# Reading a minibinder's interface with a methyltransferase domain

A tryptophan on one of the target's helices was the landmark of this site, its broad ring touched by distant stretches of the binder's chain. The target was a methyltransferase domain-containing protein from Bacillales, and the binder a three-helix minibinder of 63 residues. All structures and binding effects here were computed rather than measured, and may be mistaken.

The target sequence: MNVWNADIYDEKLSFVSELGKSLVEMLGPKQGEKILDLGCGTGDLANEIAKMGAKVVGMDVSPDMIEKARKKYPHLSFLVDNGESFRTEERYDAIFSNAALHWMKRAESVVQSMALALREGGRLVAEFGGKGNVDAIVKAIEEVLFTNYGIDAKERNPWYFPSIGEYSSLLEKHGFRVIYASHFDRPTPLPDGDQGLDHWLDGFAGAFFTGFELDEKASAYQKIKSRLRAYLWKDGVWIADYKRIRMIAVKEKREAE

The starting binder: LKEKLDRLEEQLAEHMQSKKNGVSSPDLERSVKKMFERIGKEPGLTEEKLDEKFIELLDYFTI

Predicted starting complex, target first:
Amino acid sequence: MNVWNADIYDEKLSFVSELGKSLVEMLGPKQGEKILDLGCGTGDLANEIAKMGAKVVGMDVSPDMIEKARKKYPHLSFLVDNGESFRTEERYDAIFSNAALHWMKRAESVVQSMALALREGGRLVAEFGGKGNVDAIVKAIEEVLFTNYGIDAKERNPWYFPSIGEYSSLLEKHGFRVIYASHFDRPTPLPDGDQGLDHWLDGFAGAFFTGFELDEKASAYQKIKSRLRAYLWKDGVWIADYKRIRMIAVKEKREAE
Amino acid sequence: LKEKLDRLEEQLAEHMQSKKNGVSSPDLERSVKKMFERIGKEPGLTEEKLDEKFIELLDYFTI
């Protein structure tokens, strides 16, 4: 009982421990598998997957991200393409996607494109923002934008956050069998004290503040933080109210074929 | 150490932007720079501890 306070808290409060594995570990790459990293950014996870022996292609819609990925990892293959409409000449053994699918609002088109890219029996392993993800933050942004600036924030929201049920139904419609699903809370302390939420807003919420001048944006941030202080400010730390879904699905025989 | 701090600062900015169709912004770059200036002033910072902090920051800023 002498050391269990710290170790038990770390283990019980680690929301990754609910699953026991990283997403790459759950992907389980095998030597020689062809794996697509969908939404790869600058390629760090694609490189990790490749180190486990897989033949990886990273894909991202941003030419700037792919340019950087090619410079960082000249030994890997990278493509600029849109996850909402891509087609491949090869069939993949697996598609891996981490923290990218919630940016792709044409979700049925994404699922269709993934289904077409996978071989029969191929797997999708994905984790992204689920229903309720950053809901307190989004509501505060919406209230400030509407009340103080007359802006309907729904038209500025860049995210798709489905429930397990919504996404599972979409996957099944396109020939997948869902073999794993988890929807979990990941409340996450942000660094740098009072400015932690400002950093978060600068990094992720830019679409909501399109057209704002620097001083106007700073004023909006203070109003947002004022609304969130009772809920997300705890003991000198801002907490991001993250929620994730993690899904594993296997492509089975097409019904219409 | 200093060169590693500069590299990881750039990588965190890229991480936060790569998951939103990735155009960099001056606000984001300024915020990441402030975070890394604070980290670089921590007493006893080693490359191993910096790697651990970087992994935590990636997790903190994955929406």
């Amino acid at each position: 009982m002498n050391v269990w306070n710290a170790d038990i808290y770390d283990e019980k409060l680690s929301f990754v421990s609910e699953l026991g594995k990283s997403l790459v570990e759950m992907l389980g790459p095998k030597q020689g598998e062809k794996i697509l990293d969908l939404g790869c950014g600058t390629g760090d996870l694609a490189n990790e997957i490749a180190k486990m022996g897989a033949k990886v292609v990273g894909m991202d819609v941003s030419p700037d991200m792919i340019e950087k990925a090619r410079k960082k990892y000249p030994h890997l293959s990278f493509l600029v393409d849109n996850g909402e409409s891509f087609r491949t000449e090869e069939r993949y053994d697996a598609i891996f996607s981490n923290a990218a699918l919630h940016w792709m609002k044409r979700a049925e088109s994404v699922v269709q494109s993934m289904a077409l890219a996978l071989r029969e029996g191929g797997r999708l392993v994905a984790e992204f923002g689920g229903k309720g993800n950053v809901d307190a933050i989004v509501k505060a942004i919406e209230e400030v934008l509407f009340t103080n600036y007359g802006i309907d924030a729904k038209e500025r929201n860049p995210w798709y956050f489905p429930s397990i049920g919504e996404y599972s139904s979409l996957l099944e419609k396109h020939g997948f069998r869902v073999i794993y699903a988890s929807h979990f809370d990941r409340p996450t302390p942000l660094p740098d004290g009072d400015q932690g939420l400002d950093h978060w807003l600068d990094g992720f919420a830019g679409a909501f503040f399109t057209g704002f001048e620097l001083d106007e944006k700073a004023s909006a941030y203070q109003k947002i933080k004022s609304r969130l202080r009772a809920y997300l400010w705890k003991d000198g730390v801002w907490i991001a109210d993250y929620k994730r879904i993690r899904m594993i699905a296997v492509k089975e025989k097409r019904e219409a074929e | 150490l200093k060169e590693k701090l500069d590299r990881l600062e750039e990588q965190l900015a890229e991480h936060m932007q790569s998951k939103k169709n990735g155009v960099s912004s001056p606000d984001l770059e300024r915020s990441v720079k402030k975070m890394f200036e604070r980290i670089g002033k921590e007493p006893g910072l080693t490359e191993e501890k910096l790697d651990e902090k970087f992994i935590e920051l990636l997790d903190y800023f994955t929406i």

That tryptophan was the target's Trp103. Each mutant carried one swap in the binder and was compared with the parent, meaning the best design up to that point.

## 1. Asp27Asn

We begin on the binder's second helix, where Asp27 was swapped for asparagine. The aspartate had formed a salt bridge with the target's Lys217 while lying against the target's like-charged Asp202. The modelled interface deteriorated. No reliable pose emerged, but the salt bridge may have been worth more than any relief from repulsion.

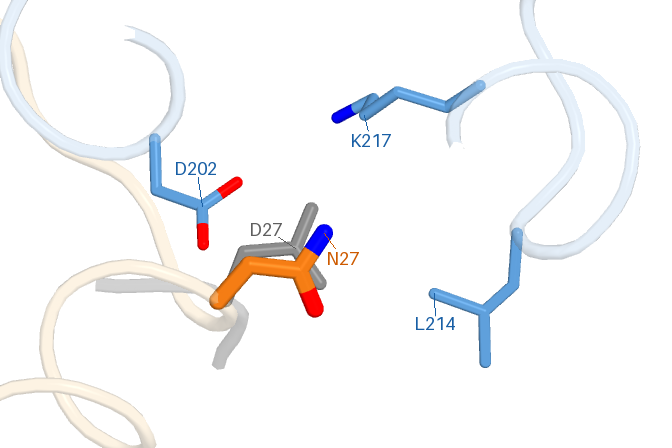
Asp27Asn laid onto the parent's pose, with the old side chain gray, the new one orange, and target residues Asp202, Leu214 and Lys217 blue. The close-ups each come from a single predicted structure, whose polar contacts are dashed; some don't hold up in repeat predictions, and the text doesn't count them.

## 2. Asp27Ile

The same aspartate, beside the target's Asp202 and Lys217, next became a hydrophobic isoleucine. Again the modelled interface deteriorated, and the binder could not be placed with confidence. Loss of the negative charge was the likely common thread.

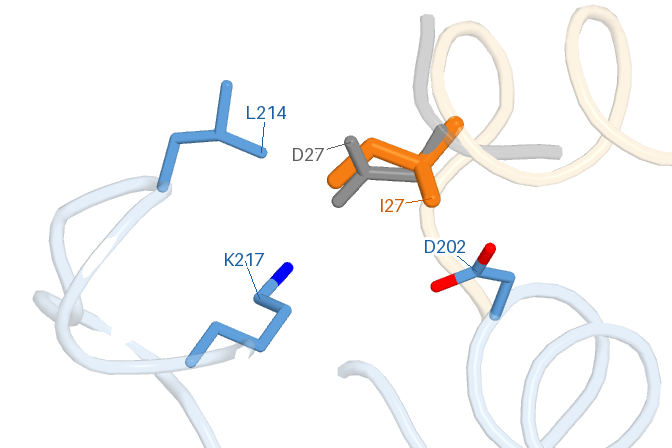
Asp27Ile superimposed on the parent's pose, near target residues Asp202, Leu214 and Lys217.

## 3. Tyr60Thr

On the binder's third helix, threonine replaced Tyr60, which had rested on the target's Thr188, Pro189 and Pro191 and made a backbone hydrogen bond to its Tyr242. The modelled interface improved greatly, and this mutant became the parent. Thr60 kept the hydrogen bond and settled against the target's Thr188 and Leu190. A compact, branched side chain probably fitted this loop better than a large ring.

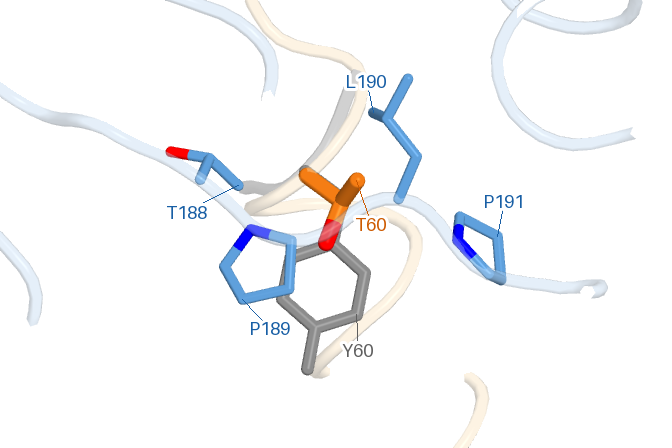
Tyr60Thr beside target residues Thr188, Pro189, Leu190 and Pro191.

## 4. Asp27Glu

Back at binder position 27, the aspartate paired with the target's Lys217 was lengthened to glutamate. The modelled interface held about level, so the parent stayed. Glu27 preserved both the salt bridge and the contact with the target's Asp202. Taken with asparagine and isoleucine, this suggested that charge mattered more here than length.

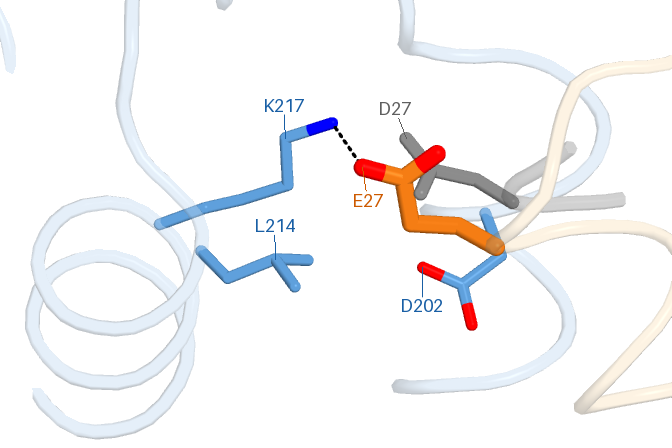
Asp27Glu with target residues Asp202, Leu214 and Lys217.

## 5. Ile55Asp

Ile55, on the binder's third helix, had leaned on the target's Lys12 and was swapped for aspartate. This made little difference to the modelled interface, and isoleucine was retained. Asp55 found no lasting partner, although the binder's Lys34 gained a contact with the target's His199. Putting an acid near a lysine evidently did not guarantee a salt bridge.

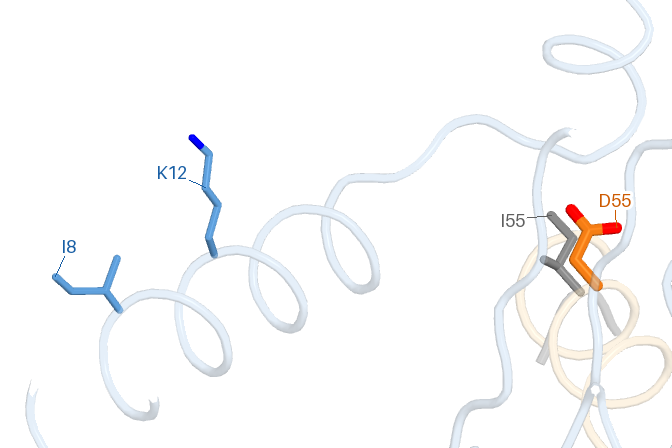
Ile55Asp near target residues Ile8 and Lys12.

## 6. Arg7Ser

In the binder's first helix, serine replaced Arg7, which had no persistent contact with the target. The modelled interface was essentially unchanged, and the swap was set aside. Serine made no steady contact either, so there was probably little to lose or gain.

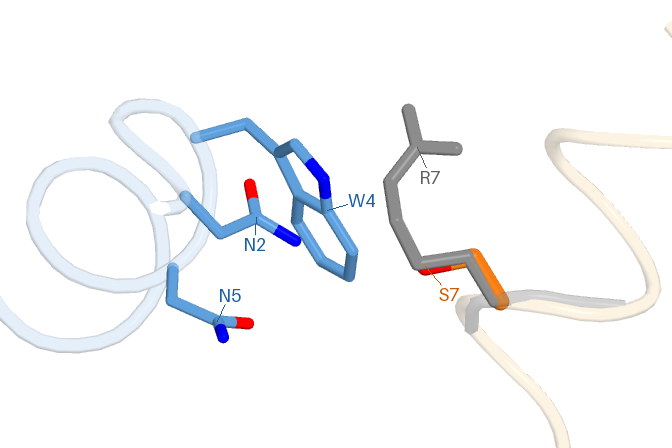
Arg7Ser with target residues Asn2, Trp4 and Asn5.

## 7. Met35His

Met35 of the binder's second helix, which lay against the target's His199, became histidine. The modelled interface deteriorated sharply. With no trustworthy pose to inspect, we can only infer that a rigid, polar ring was a poor substitute for a flexible, hydrophobic chain.

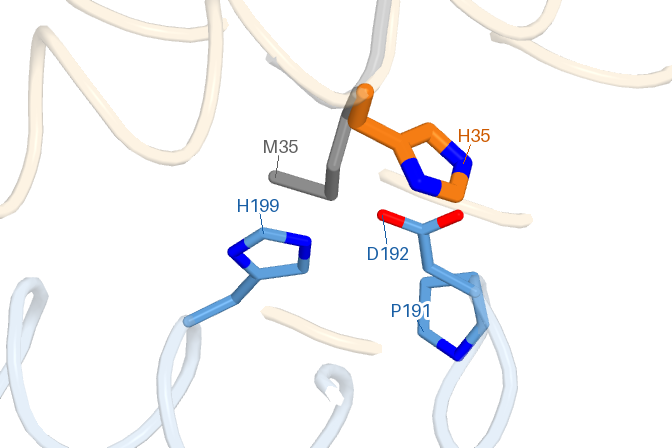
Met35His laid onto the parent's pose, with target residues Pro191, Asp192 and His199.

## 8. Arg38Ser

A turn further along, serine replaced the binder's Arg38, which had a salt bridge to the target's Asp192 and a hydrogen bond to its Gln195. The modelled interface came out about even, leaving the parent in place. Ser38 hydrogen-bonded to that same aspartate, while the binder's Gln17 and Lys34 picked up the target's Met65 and His199, respectively. These contacts may have offset the lost bridge.

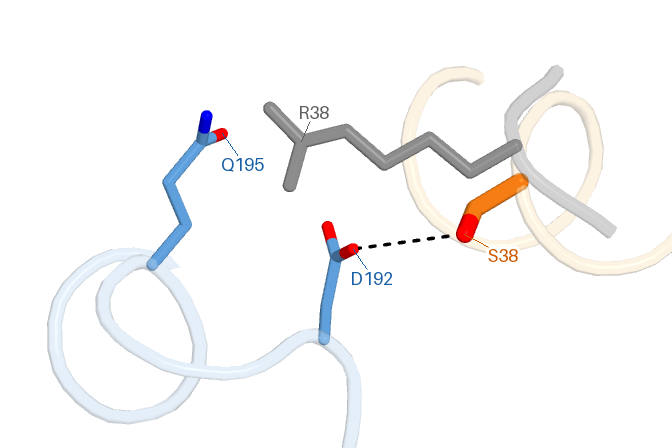
Arg38Ser beside target residues Asp192 and Gln195.

## 9. Phe61Leu

In the binder's tail, Phe61 had nestled among the target's Pro191, His199, Trp200 and Phe204. With leucine in its place, the modelled interface deteriorated severely, and the pose became uncertain. Hydrophobicity alone seemed insufficient: this ring-lined pocket probably needed the size and flat face of phenylalanine.

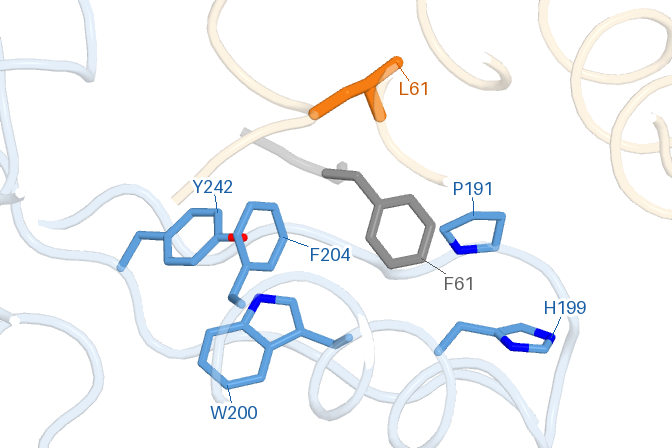
Phe61Leu among target residues Pro191, His199, Trp200, Phe204 and Tyr242.

## 10. Met35Ser

The binder's Met35, neighbour of the target's His199, was now shortened to serine. A large deterioration of the modelled interface followed, with no dependable pose. Since both a small and a bulky polar residue had fared badly, methionine's nonpolar reach was probably what counted.

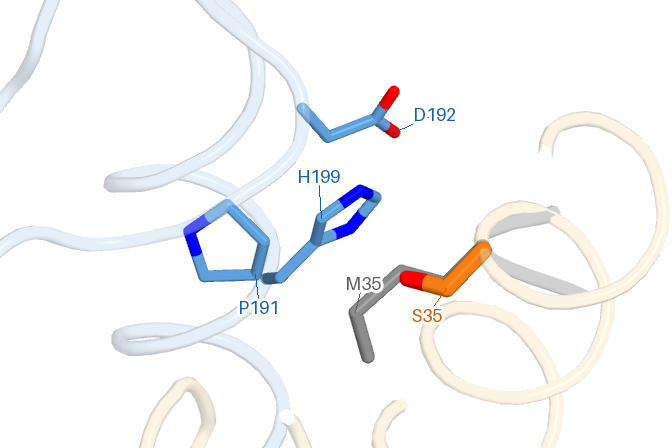
Met35Ser superimposed on the parent's pose, near target residues Pro191, Asp192 and His199.

## 11. Glu14Asp

Glu14, on the binder's first helix, had been salt-bridged to the target's Lys68 and was swapped for aspartate. The modelled interface improved, and Asp14 joined Thr60 in the new parent. The packing and salt bridge with that lysine persisted, so the contacts did not explain the gain. Perhaps the shorter chain held the same pairing with less freedom to move.

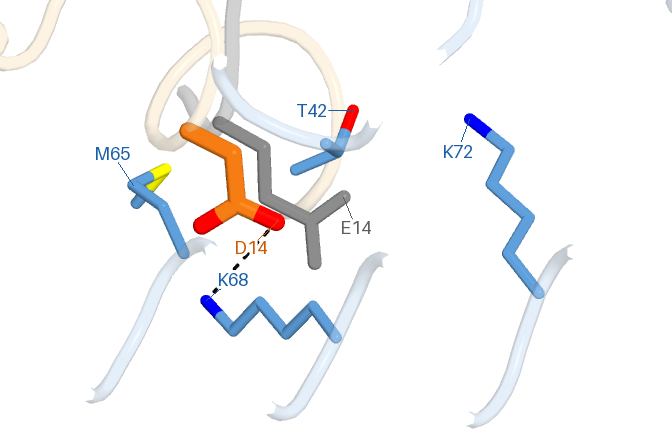
Glu14Asp with target residues Thr42, Met65, Lys68 and Lys72.

## 12. Leu8Ile

Isoleucine took the place of the binder's Leu8, a first-helix residue that only grazed the target's Trp4. The modelled interface deteriorated. Ile8 had no stable contact with the target, though so faint a loss hardly explained the result. Branching next to the backbone may have suited the helix less well.

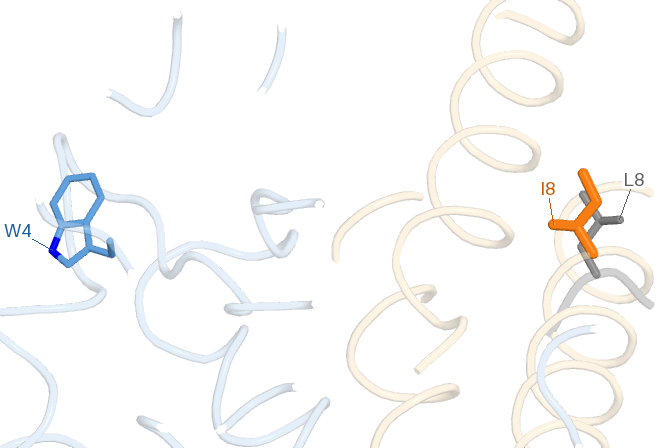
Leu8Ile near target residue Trp4.

## 13. Arg7Lys

The binder's Arg7, which in this parent just brushed the target's Asn2, became lysine. Little changed in the quality of the modelled interface, and arginine stayed. Lys7 rested against the target's Val3, a contact that apparently added little.

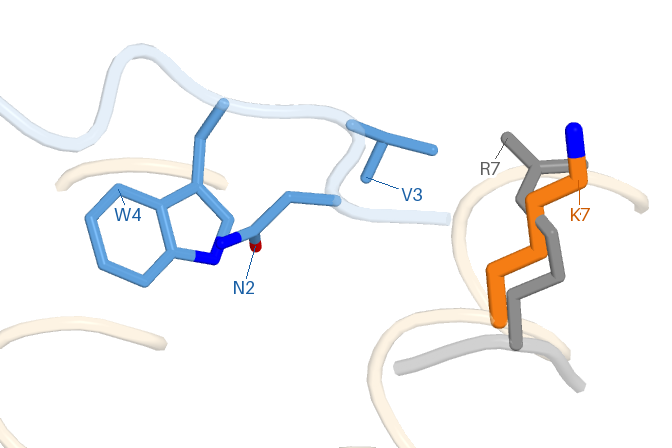
Arg7Lys with target residues Asn2, Val3 and Trp4.

## 14. Arg7Asn

The same arginine, with its glancing approach to the target's Asn2, was then swapped for neutral asparagine. Once more the modelled interface held steady, and the parent was kept. Asn7 had no regular partner, though the binder's Asp14 and Lys19 gained contacts with the target's Thr42 and Trp103, respectively. Position 7 seemed indifferent to the sizes and charges tried.

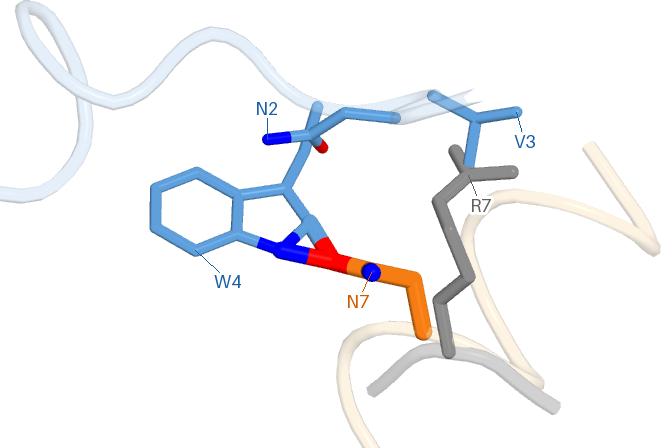
Arg7Asn alongside target residues Asn2, Val3 and Trp4.

## 15. Thr60Glu

Glutamate replaced the binder's Thr60, which had sat against the target's Thr188 and Leu190. Here the modelled interface deteriorated. Glu60 kept the backbone hydrogen bond to the target's Tyr242, and the binder's Asp59 and Thr62 even gained backbone bonds to the target's Arg186. But like tyrosine before it, glutamate touched the target's Pro191 rather than Leu190, suggesting that longer side chains fitted this loop less snugly.

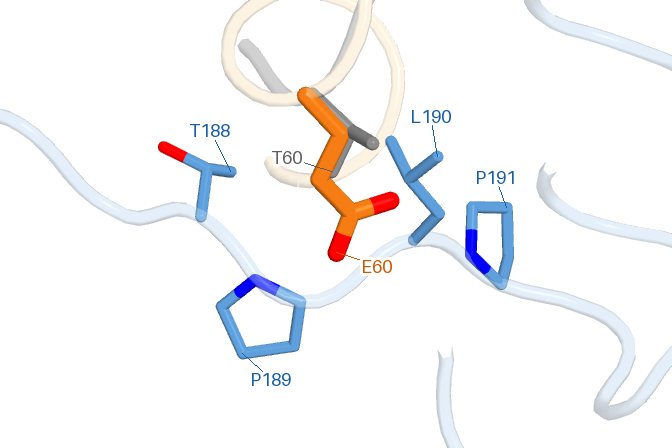
Thr60Glu beside target residues Thr188, Pro189, Leu190 and Pro191.

## 16. Lys20Asn

In the loop after the binder's first helix, Lys20 had lain against the target's Trp103 and was swapped for asparagine. The modelled interface improved by a wide margin, and the swap was carried forward. Asn20 stayed on the tryptophan, reached the target's Phe204 and hydrogen-bonded to the backbone of its Gly203. A short, neutral amide probably suited this aromatic patch better than a long, charged chain.

Other contacts shifted too. The binder's Gln17 met the target's Met65 and hydrogen-bonded to its Lys68. The binder's Lys19 gained the target's Phe204 but lost a hydrogen bond to the backbone of its Asn98, and the binder's Ile63 let go of the tryptophan.

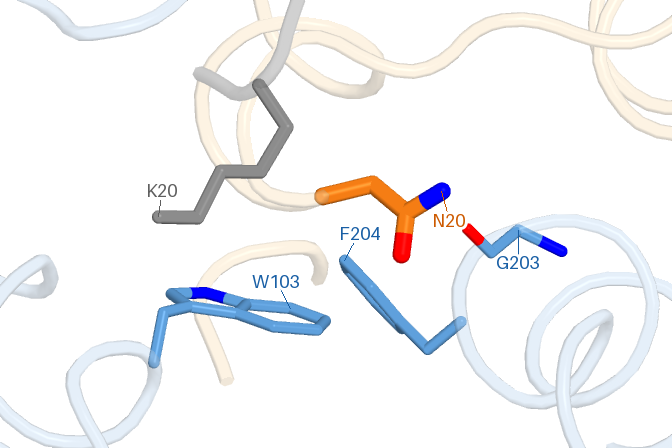
Lys20Asn, with the old binder laid onto the new pose, near target residues Trp103, Gly203 and Phe204.

## What the predictions favored

The best design combined Glu14Asp, Lys20Asn and Tyr60Thr, and its confidently modelled interface was greatly improved over the start.

Its sequence: LKEKLDRLEEQLADHMQSKNNGVSSPDLERSVKKMFERIGKEPGLTEEKLDEKFIELLDTFTI

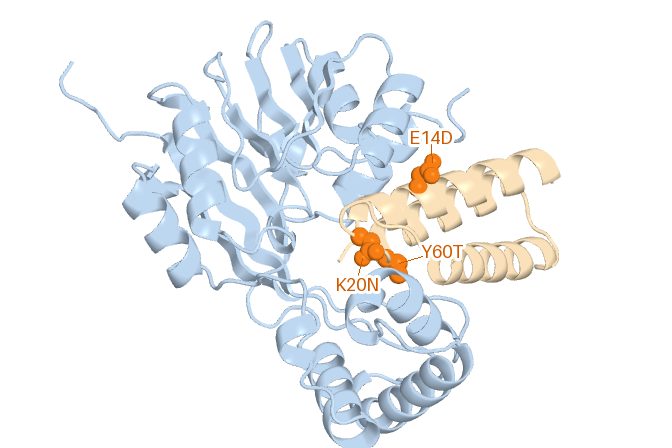
The whole final complex, with the target pale blue, the binder pale orange, and side chains that differ from the start as orange spheres.

So what did this target want? The predictions favored a nonpolar centre, with the binder's aromatic Phe61 in the pocket formed by the target's Pro191, His199, Trp200 and Phe204, and the binder's flexible Met35 against that histidine. The binder's Ile63 also lay among target aromatics, but was never varied.

Around that centre, they favored an acid at binder position 27 facing the target's Lys217, and a short acid at 14 facing its Lys68. Compact polar residues did best at two other binder positions: asparagine at 20, by the target's Trp103 and Gly203, and threonine at 60, by its Thr188 and Leu190.

Binder positions 7, 38 and 55 tolerated the swaps tried. What the predictions argued against was neutralizing position 27, making 35 polar, trading the ring at 61 for leucine, putting isoleucine at 8, or placing a long side chain at 60.